# Varying a minibinder against an archaeal HicB-like protein

The binder covered a surface made of strands and a neighbouring helical face on an archaeal protein containing a HicB-like antitoxin domain. The strands offered mixed polar and nonpolar side chains, while the helical face carried a hydrophobic patch bordered by glutamates.

Target sequence: MENKNYFLDIVINKEKLSDGKDIFVALCPSLDVASQGESVEEAIKNIKEAVELYLEEMPEAYEELEFTRSEMPTFSIIEVKRDGKVTNIVG

Starting binder, 88 residues: SEAEKRALKLELEAIILFTDLIKAIRKARRAIREGASAEEIEEKKKEAVEKFNAYVAKLEEVAEAGLPELAMQYYKFGKLIIDKILAQ

Here is the predicted structure of the unmutated complex.
Amino acid sequence: MENKNYFLDIVINKEKLSDGKDIFVALCPSLDVASQGESVEEAIKNIKEAVELYLEEMPEAYEELEFTRSEMPTFSIIEVKRDGKVTNIVG
Amino acid sequence: SEAEKRALKLELEAIILFTDLIKAIRKARRAIREGASAEEIEEKKKEAVEKFNAYVAKLEEVAEAGLPELAMQYYKFGKLIIDKILAQ
């Protein structure tokens, strides 16, 4: 029987609480599970724990993960800017 | 808007309480798995219930702030995991 690895994307955003303290919010979009921590490392640990519990309690959710890659992907970030002006080129 | 900022802050508070709930549930599951005393297991379950109650109270605020569908989604998962641990 073949083991299958599941690589789940998480997105971590820095937010501010009402008292001004920073919080790092982690979201797993594939499962709509969120968690948080006072640091990026803590947020990663906490969302992993939440996702593991989610999958343990909802094993049918593995069916939604059948199409994920079995190998670690390469990630990149691109920046796309919206230009505000187009200079007329007079013909 | 100010209403959207308030709803976001309430959601962040709910996520914090959800993290506390998950940690309490995992502690209870670990105690059961490792064969801790019945007294210790009951203590961990009680702590999880306290975290769940605080979480649900915050979700009610999230719903009242204009995100009732999100609050219901969060509630369903929280309810599932608390019910399962209390059954063990």

All structures and binding outcomes here were computed, and none was measured. In the starting model, binder helix 1 ran across both parts of the site, and helix 3 met the target around Leu53, Tyr54, Glu57 and Met58. Each trial mutated the best binder so far, called the parent sequence.

## 1. R29K

For the R29K variant, the predicted interface with the target was better. On binder helix 1, Arg29 had formed salt bridges with target Glu56 and Glu57 and rested against Leu53. Lysine kept those interactions, and binder Lys23 gained a salt bridge to target Glu49. The slimmer cation may have let the helix settle better along this acidic edge. R29K was carried forward.

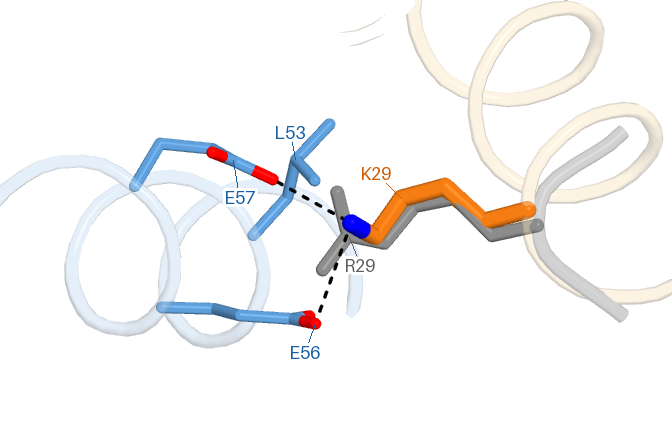
R29K beside target Leu53, Glu56 and Glu57, with the old side chain in gray, the new one in orange and target residues in blue. Only one of the repeated predictions is pictured each time, with dashes for its possible hydrogen bonds; the text follows the consensus of the predictions, so the two can differ.

## 2. K23Q and K84F

Checked in silico, K23Q with K84F looked like a major downgrade. Binder Lys23 had bonded to target Asn46 and Glu49, while Lys84 on helix 3 lay against target Glu57. The variant could not be placed reliably, leaving its contacts unknown. Removing two positive charges beside glutamates was a plausible cause.

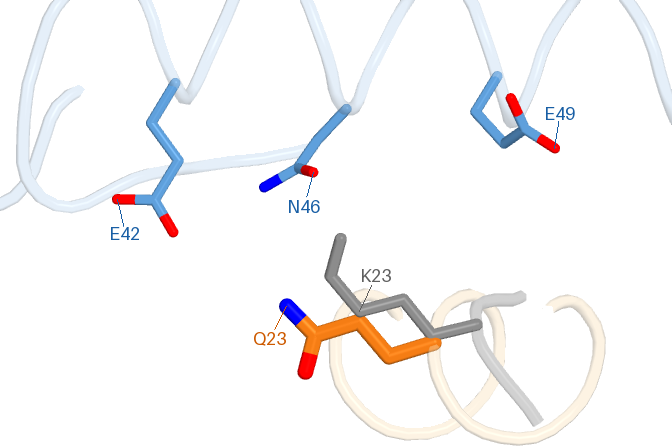
K23Q with target Glu42, Asn46 and Glu49.

## 3. K23S and F77N

The computed affinity of the K23S/F77N variant came out far behind the parent sequence. Serine lost the lysine's links to target Asn46 and Glu49. On binder helix 3, Phe77 had covered target Val33 and Tyr54; asparagine still touched Tyr54 and hydrogen-bonded to the Asp32 backbone. That bond apparently could not make up for the missing charge and hydrophobic surface.

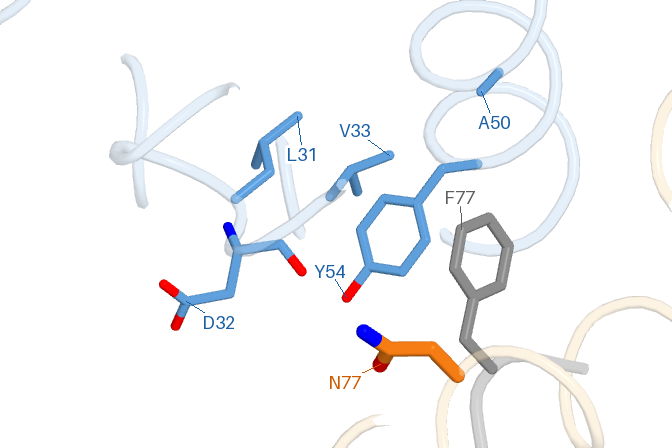
F77N near target Asp32, Val33 and Tyr54.

## 4. R26D and F77W

The R26D/F77W variant was predicted to bind much less strongly than the parent sequence. Arg26 on binder helix 1 had paired with target Glu49, so aspartate replaced a salt bridge with neighbouring negative charges. Binder Trp77 contacted target Leu53 and Tyr54 but left Val33. Repulsion was a likely contributor, although the bulkier ring could also have mattered.

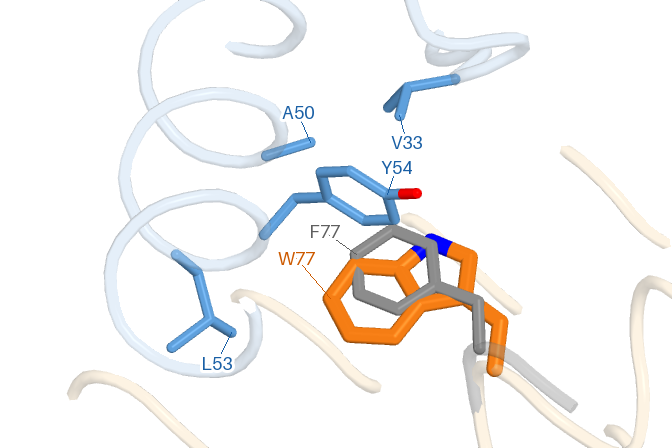
F77W among target Val33, Ala50, Leu53 and Tyr54.

## 5. K9I and I16Y

With K9I and I16Y, modelled affinity was lower than that of the parent sequence. Both positions lay on helix 1, facing the target's strands. Binder Ile9 traded a hydrogen bond to the target Lys16 backbone for contact with Ser18. Binder Tyr16 still met target Leu17 and Gln36 but lost Ile23. New hydrogen bonds appeared elsewhere while binder Lys23 lost its salt bridge, suggesting that the helix had shifted.

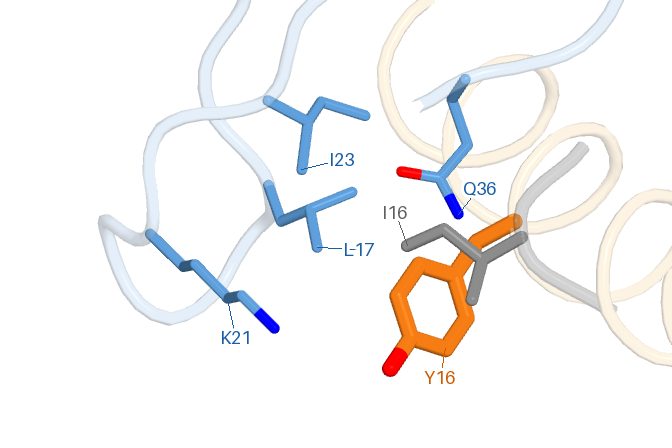
I16Y beside target Leu17, Ile23 and Gln36.

## 6. I22L and I81S

For the I22L/I81S variant, the predicted interface was far worse. Ile22 on binder helix 1 and Ile81 on helix 3 had both pressed against target Leu53. Leucine retained only target Ala50, and serine scarcely reached target Leu53 or Glu57. Binder Lys23 also left target Asn46 and Glu49 for Glu42. Uncovering the hydrophobic patch probably contributed to the loss.

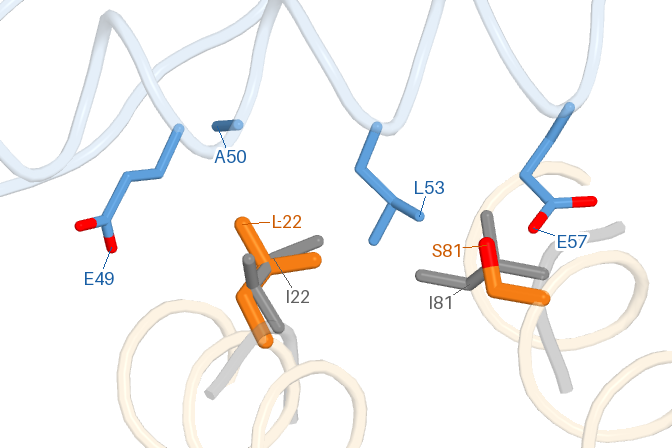
I22L and I81S with target Glu49, Ala50, Leu53 and Glu57.

## 7. R26Y and I81K

In silico, R26Y with I81K looked like a severe downgrade. No dependable bound arrangement emerged, so only the old contacts offered clues. Tyrosine removed the charge that had paired with target Glu49, while lysine introduced a charge where isoleucine had covered target Leu53.

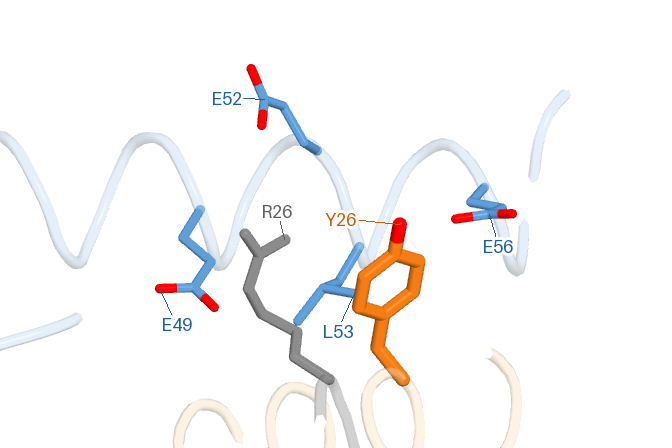
R26Y with target Glu49, Glu52, Leu53 and Glu56.

## 8. R26Y

The computed affinity of R26Y alone came out behind the parent sequence. Tyrosine gave up the salt bridge to target Glu49 and found no stable partner, and binder Thr19 lost its hydrogen bond to target Gln36. This supported a role for the arginine's charge. The milder loss also suggested that I81K had added to the damage in trial 7.

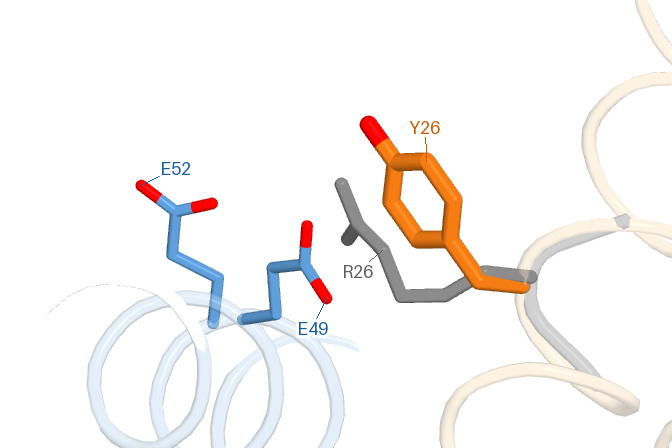
R26Y near target Glu49 and Glu52.

## 9. I22V and F77L

The I22V/F77L variant was predicted to bind much more strongly than the parent sequence. Binder Val22 kept target Ala50 and Leu53 and also touched Glu49. Binder Leu77 let go of target Val33 but stayed on Tyr54, where binder Leu80 now joined it. Smaller side chains that remained hydrophobic may have allowed both helices a closer fit, though neither mutation was tested alone. Both were carried forward.

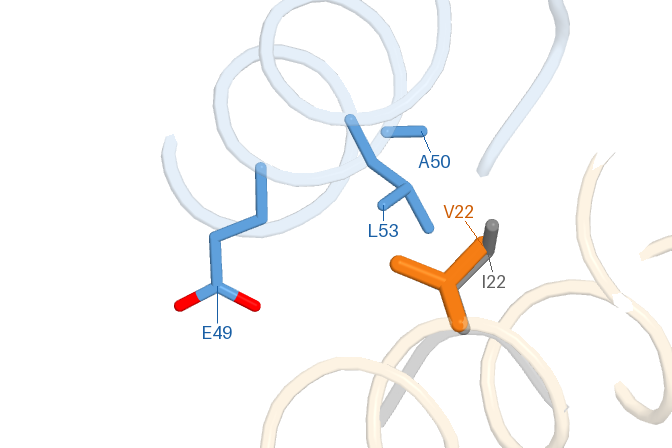
I22V against target Glu49, Ala50 and Leu53.

## 10. K29M and L77Q

With K29M and L77Q, modelled affinity was far lower than that of the new parent sequence. Methionine preserved contact with target Leu53 but could not form salt bridges to Glu56 and Glu57. Glutamine left target Tyr54 for the Asp32 backbone, and several helix 1 hydrogen bonds disappeared. As in trial 3, a polar residue at binder position 77 came with a lost lysine, so their effects could not be separated.

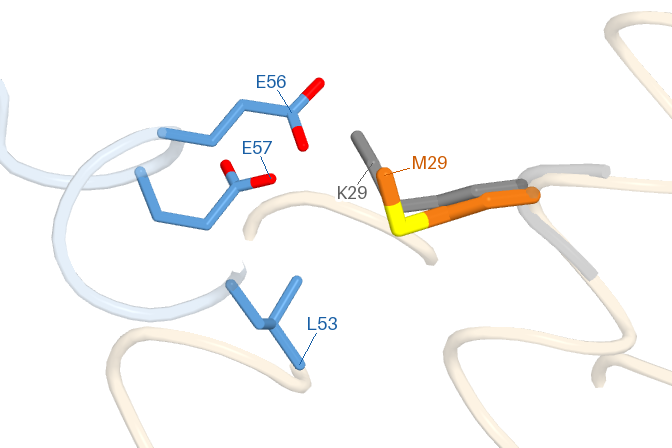
K29M beside target Leu53, Glu56 and Glu57.

## 11. K29R

For the K29R variant, the predicted interface was far worse. Like lysine, arginine touched target Leu53 and paired with Glu56 and Glu57. Nearby, binder Ile81 lost contact with target Glu57, while binder Lys84 gained a salt bridge to it. These changes did not explain so large a drop, but the direction agreed with trial 1: the two cations were not interchangeable here.

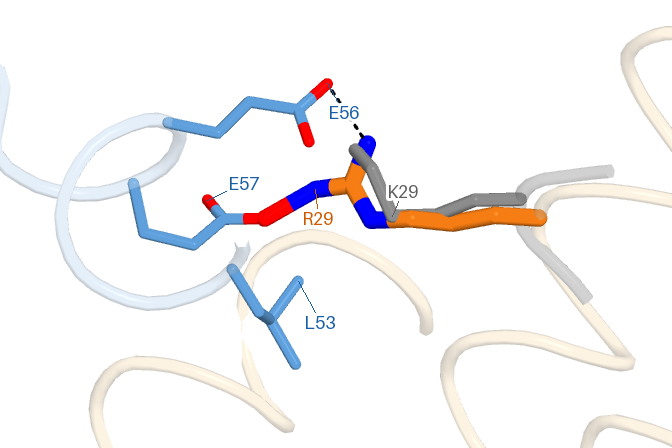
K29R with target Leu53, Glu56 and Glu57.

## 12. K23R and I82L

Checked computationally, K23R with I82L looked like a large downgrade. Arginine kept the hydrogen bond to target Asn46 but moved the salt bridge from Glu49 to Glu42. Position 82 on binder helix 3 had no consistent target contact with either side chain. The changed pairing was the visible suspect, although an effect of I82L within the binder remained possible.

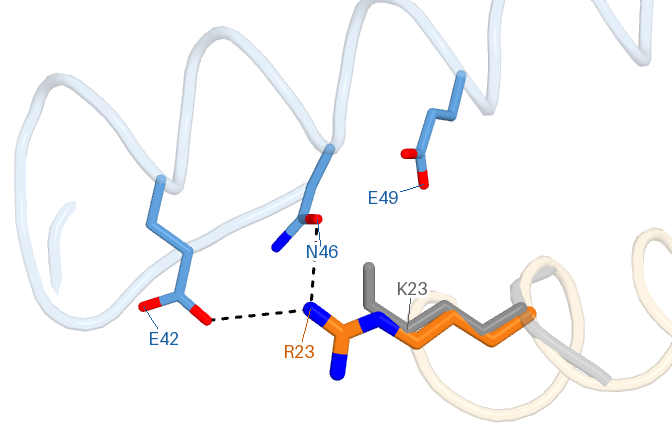
K23R near target Glu42, Asn46 and Glu49.

## 13. I15Y and K29R

The computed affinity of the I15Y/K29R variant came out far behind the parent sequence. Ile15 on binder helix 1 had lain along target Ala34, Ser35 and Gln36, where a tyrosine ring might not fit. The complex was too uncertain to show new contacts, however. Since K29R alone had already caused a large drop, this trial said little about I15Y itself.

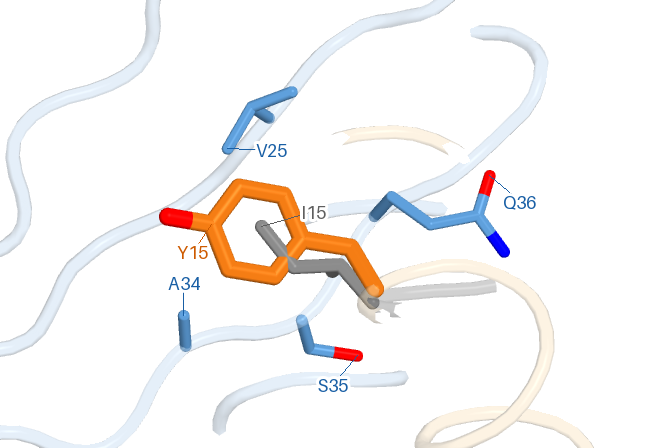
I15Y beside target Val25, Ala34, Ser35 and Gln36.

## 14. L8Y and I81L

The L8Y/I81L variant was predicted to bind more strongly than the parent sequence. Early in binder helix 1, Leu8 had made no lasting target contact, whereas tyrosine lay against target Glu15 and hydrogen-bonded to it. Binder Leu81 kept isoleucine's partners, target Leu53 and Glu57. Tyrosine's reach and hydroxyl offered a reasonable explanation, but leucine's shape could also have helped. Both mutations were carried forward.

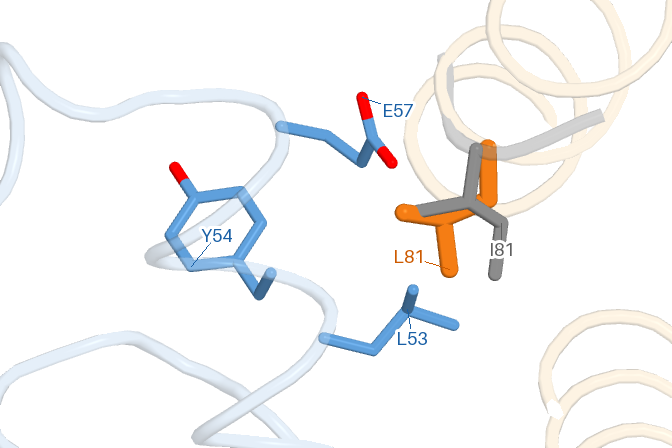
I81L with target Leu53, Tyr54 and Glu57.

## 15. V22Y and Y74F

With V22Y and Y74F, modelled affinity was lower than that of the parent sequence. Binder Tyr22 hydrogen-bonded to target Ser35 and the Asn46 backbone but lost valine's contact with Leu53, and binder Thr19 no longer rested on target Asn46. On helix 3, Y74F removed a glancing contact with target Ala34. The large ring at position 22 may have disturbed more packing than its new bonds were worth.

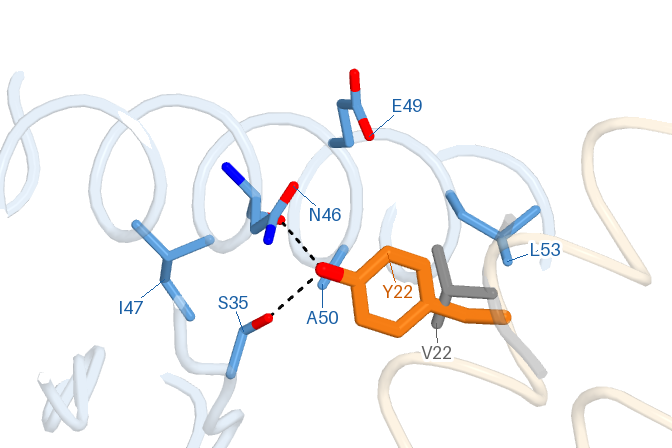
V22Y among target Ser35, Asn46, Glu49, Ala50 and Leu53.

## 16. T19N

For the T19N variant, the predicted interface was worse. Thr19 on binder helix 1 had linked the two parts of the site, hydrogen-bonding to target Ser35 and Gln36 while touching Asn46. Asparagine kept Ser35 and Asn46 but lost Gln36. Threonine's compact hydroxyl probably suited the strand's geometry better than the longer amide.

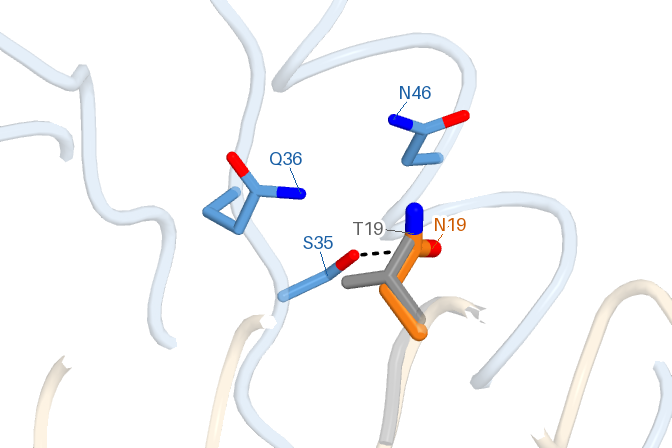
T19N beside target Ser35, Gln36 and Asn46.

## The best design and what the target wants

The trial 14 variant ranked best, with predicted binding far better than the start. It carried L8Y, I22V, R29K, F77L and I81L, and its interface was modelled with confidence.

Final binder: SEAEKRAYKLELEAIILFTDLVKAIRKAKRAIREGASAEEIEEKKKEAVEKFNAYVAKLEEVAEAGLPELAMQYYKLGKLLIDKILAQ

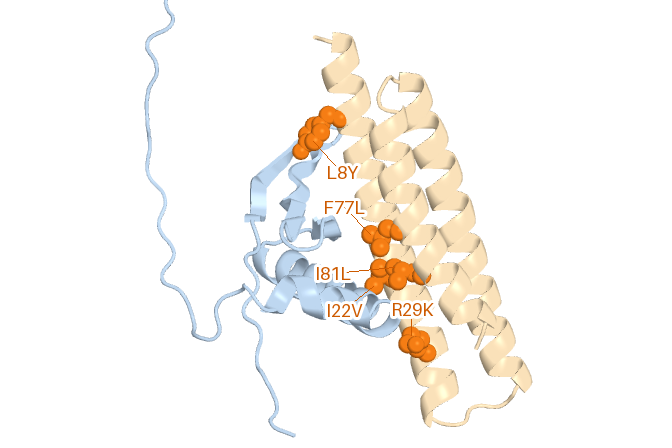
The final complex, with the target in pale blue, the binder in pale orange and side chains that differ from the start as orange spheres.

Along the target's strands, the predictions favored a binder with aliphatic Leu12, Ile15 and Ile16, together with hydrogen bonds from Tyr8, Lys9 and Thr19. Over target Ala50, Leu53 and Tyr54, they favored modestly sized hydrophobic side chains: binder Val22, Leu77 and Leu81, supported by Ile25 and Leu80. The acidic border was best matched by particular cations, with binder Lys23 and Arg26 facing target Glu49, and binder Lys29 facing target Glu56 and Glu57.

The clearest mutations to avoid were R26Y, K29R and T19N, each of which lowered predicted binding alone. With less certainty, the paired mutations argued against replacing Lys23, placing an acid at position 26, putting polar residues at 77 or 81, or adding large rings at 16, 22 or 77. Overall, the predictions favored keeping the hydrophobic patch covered and the salt bridges in place over gaining hydrogen bonds at their expense.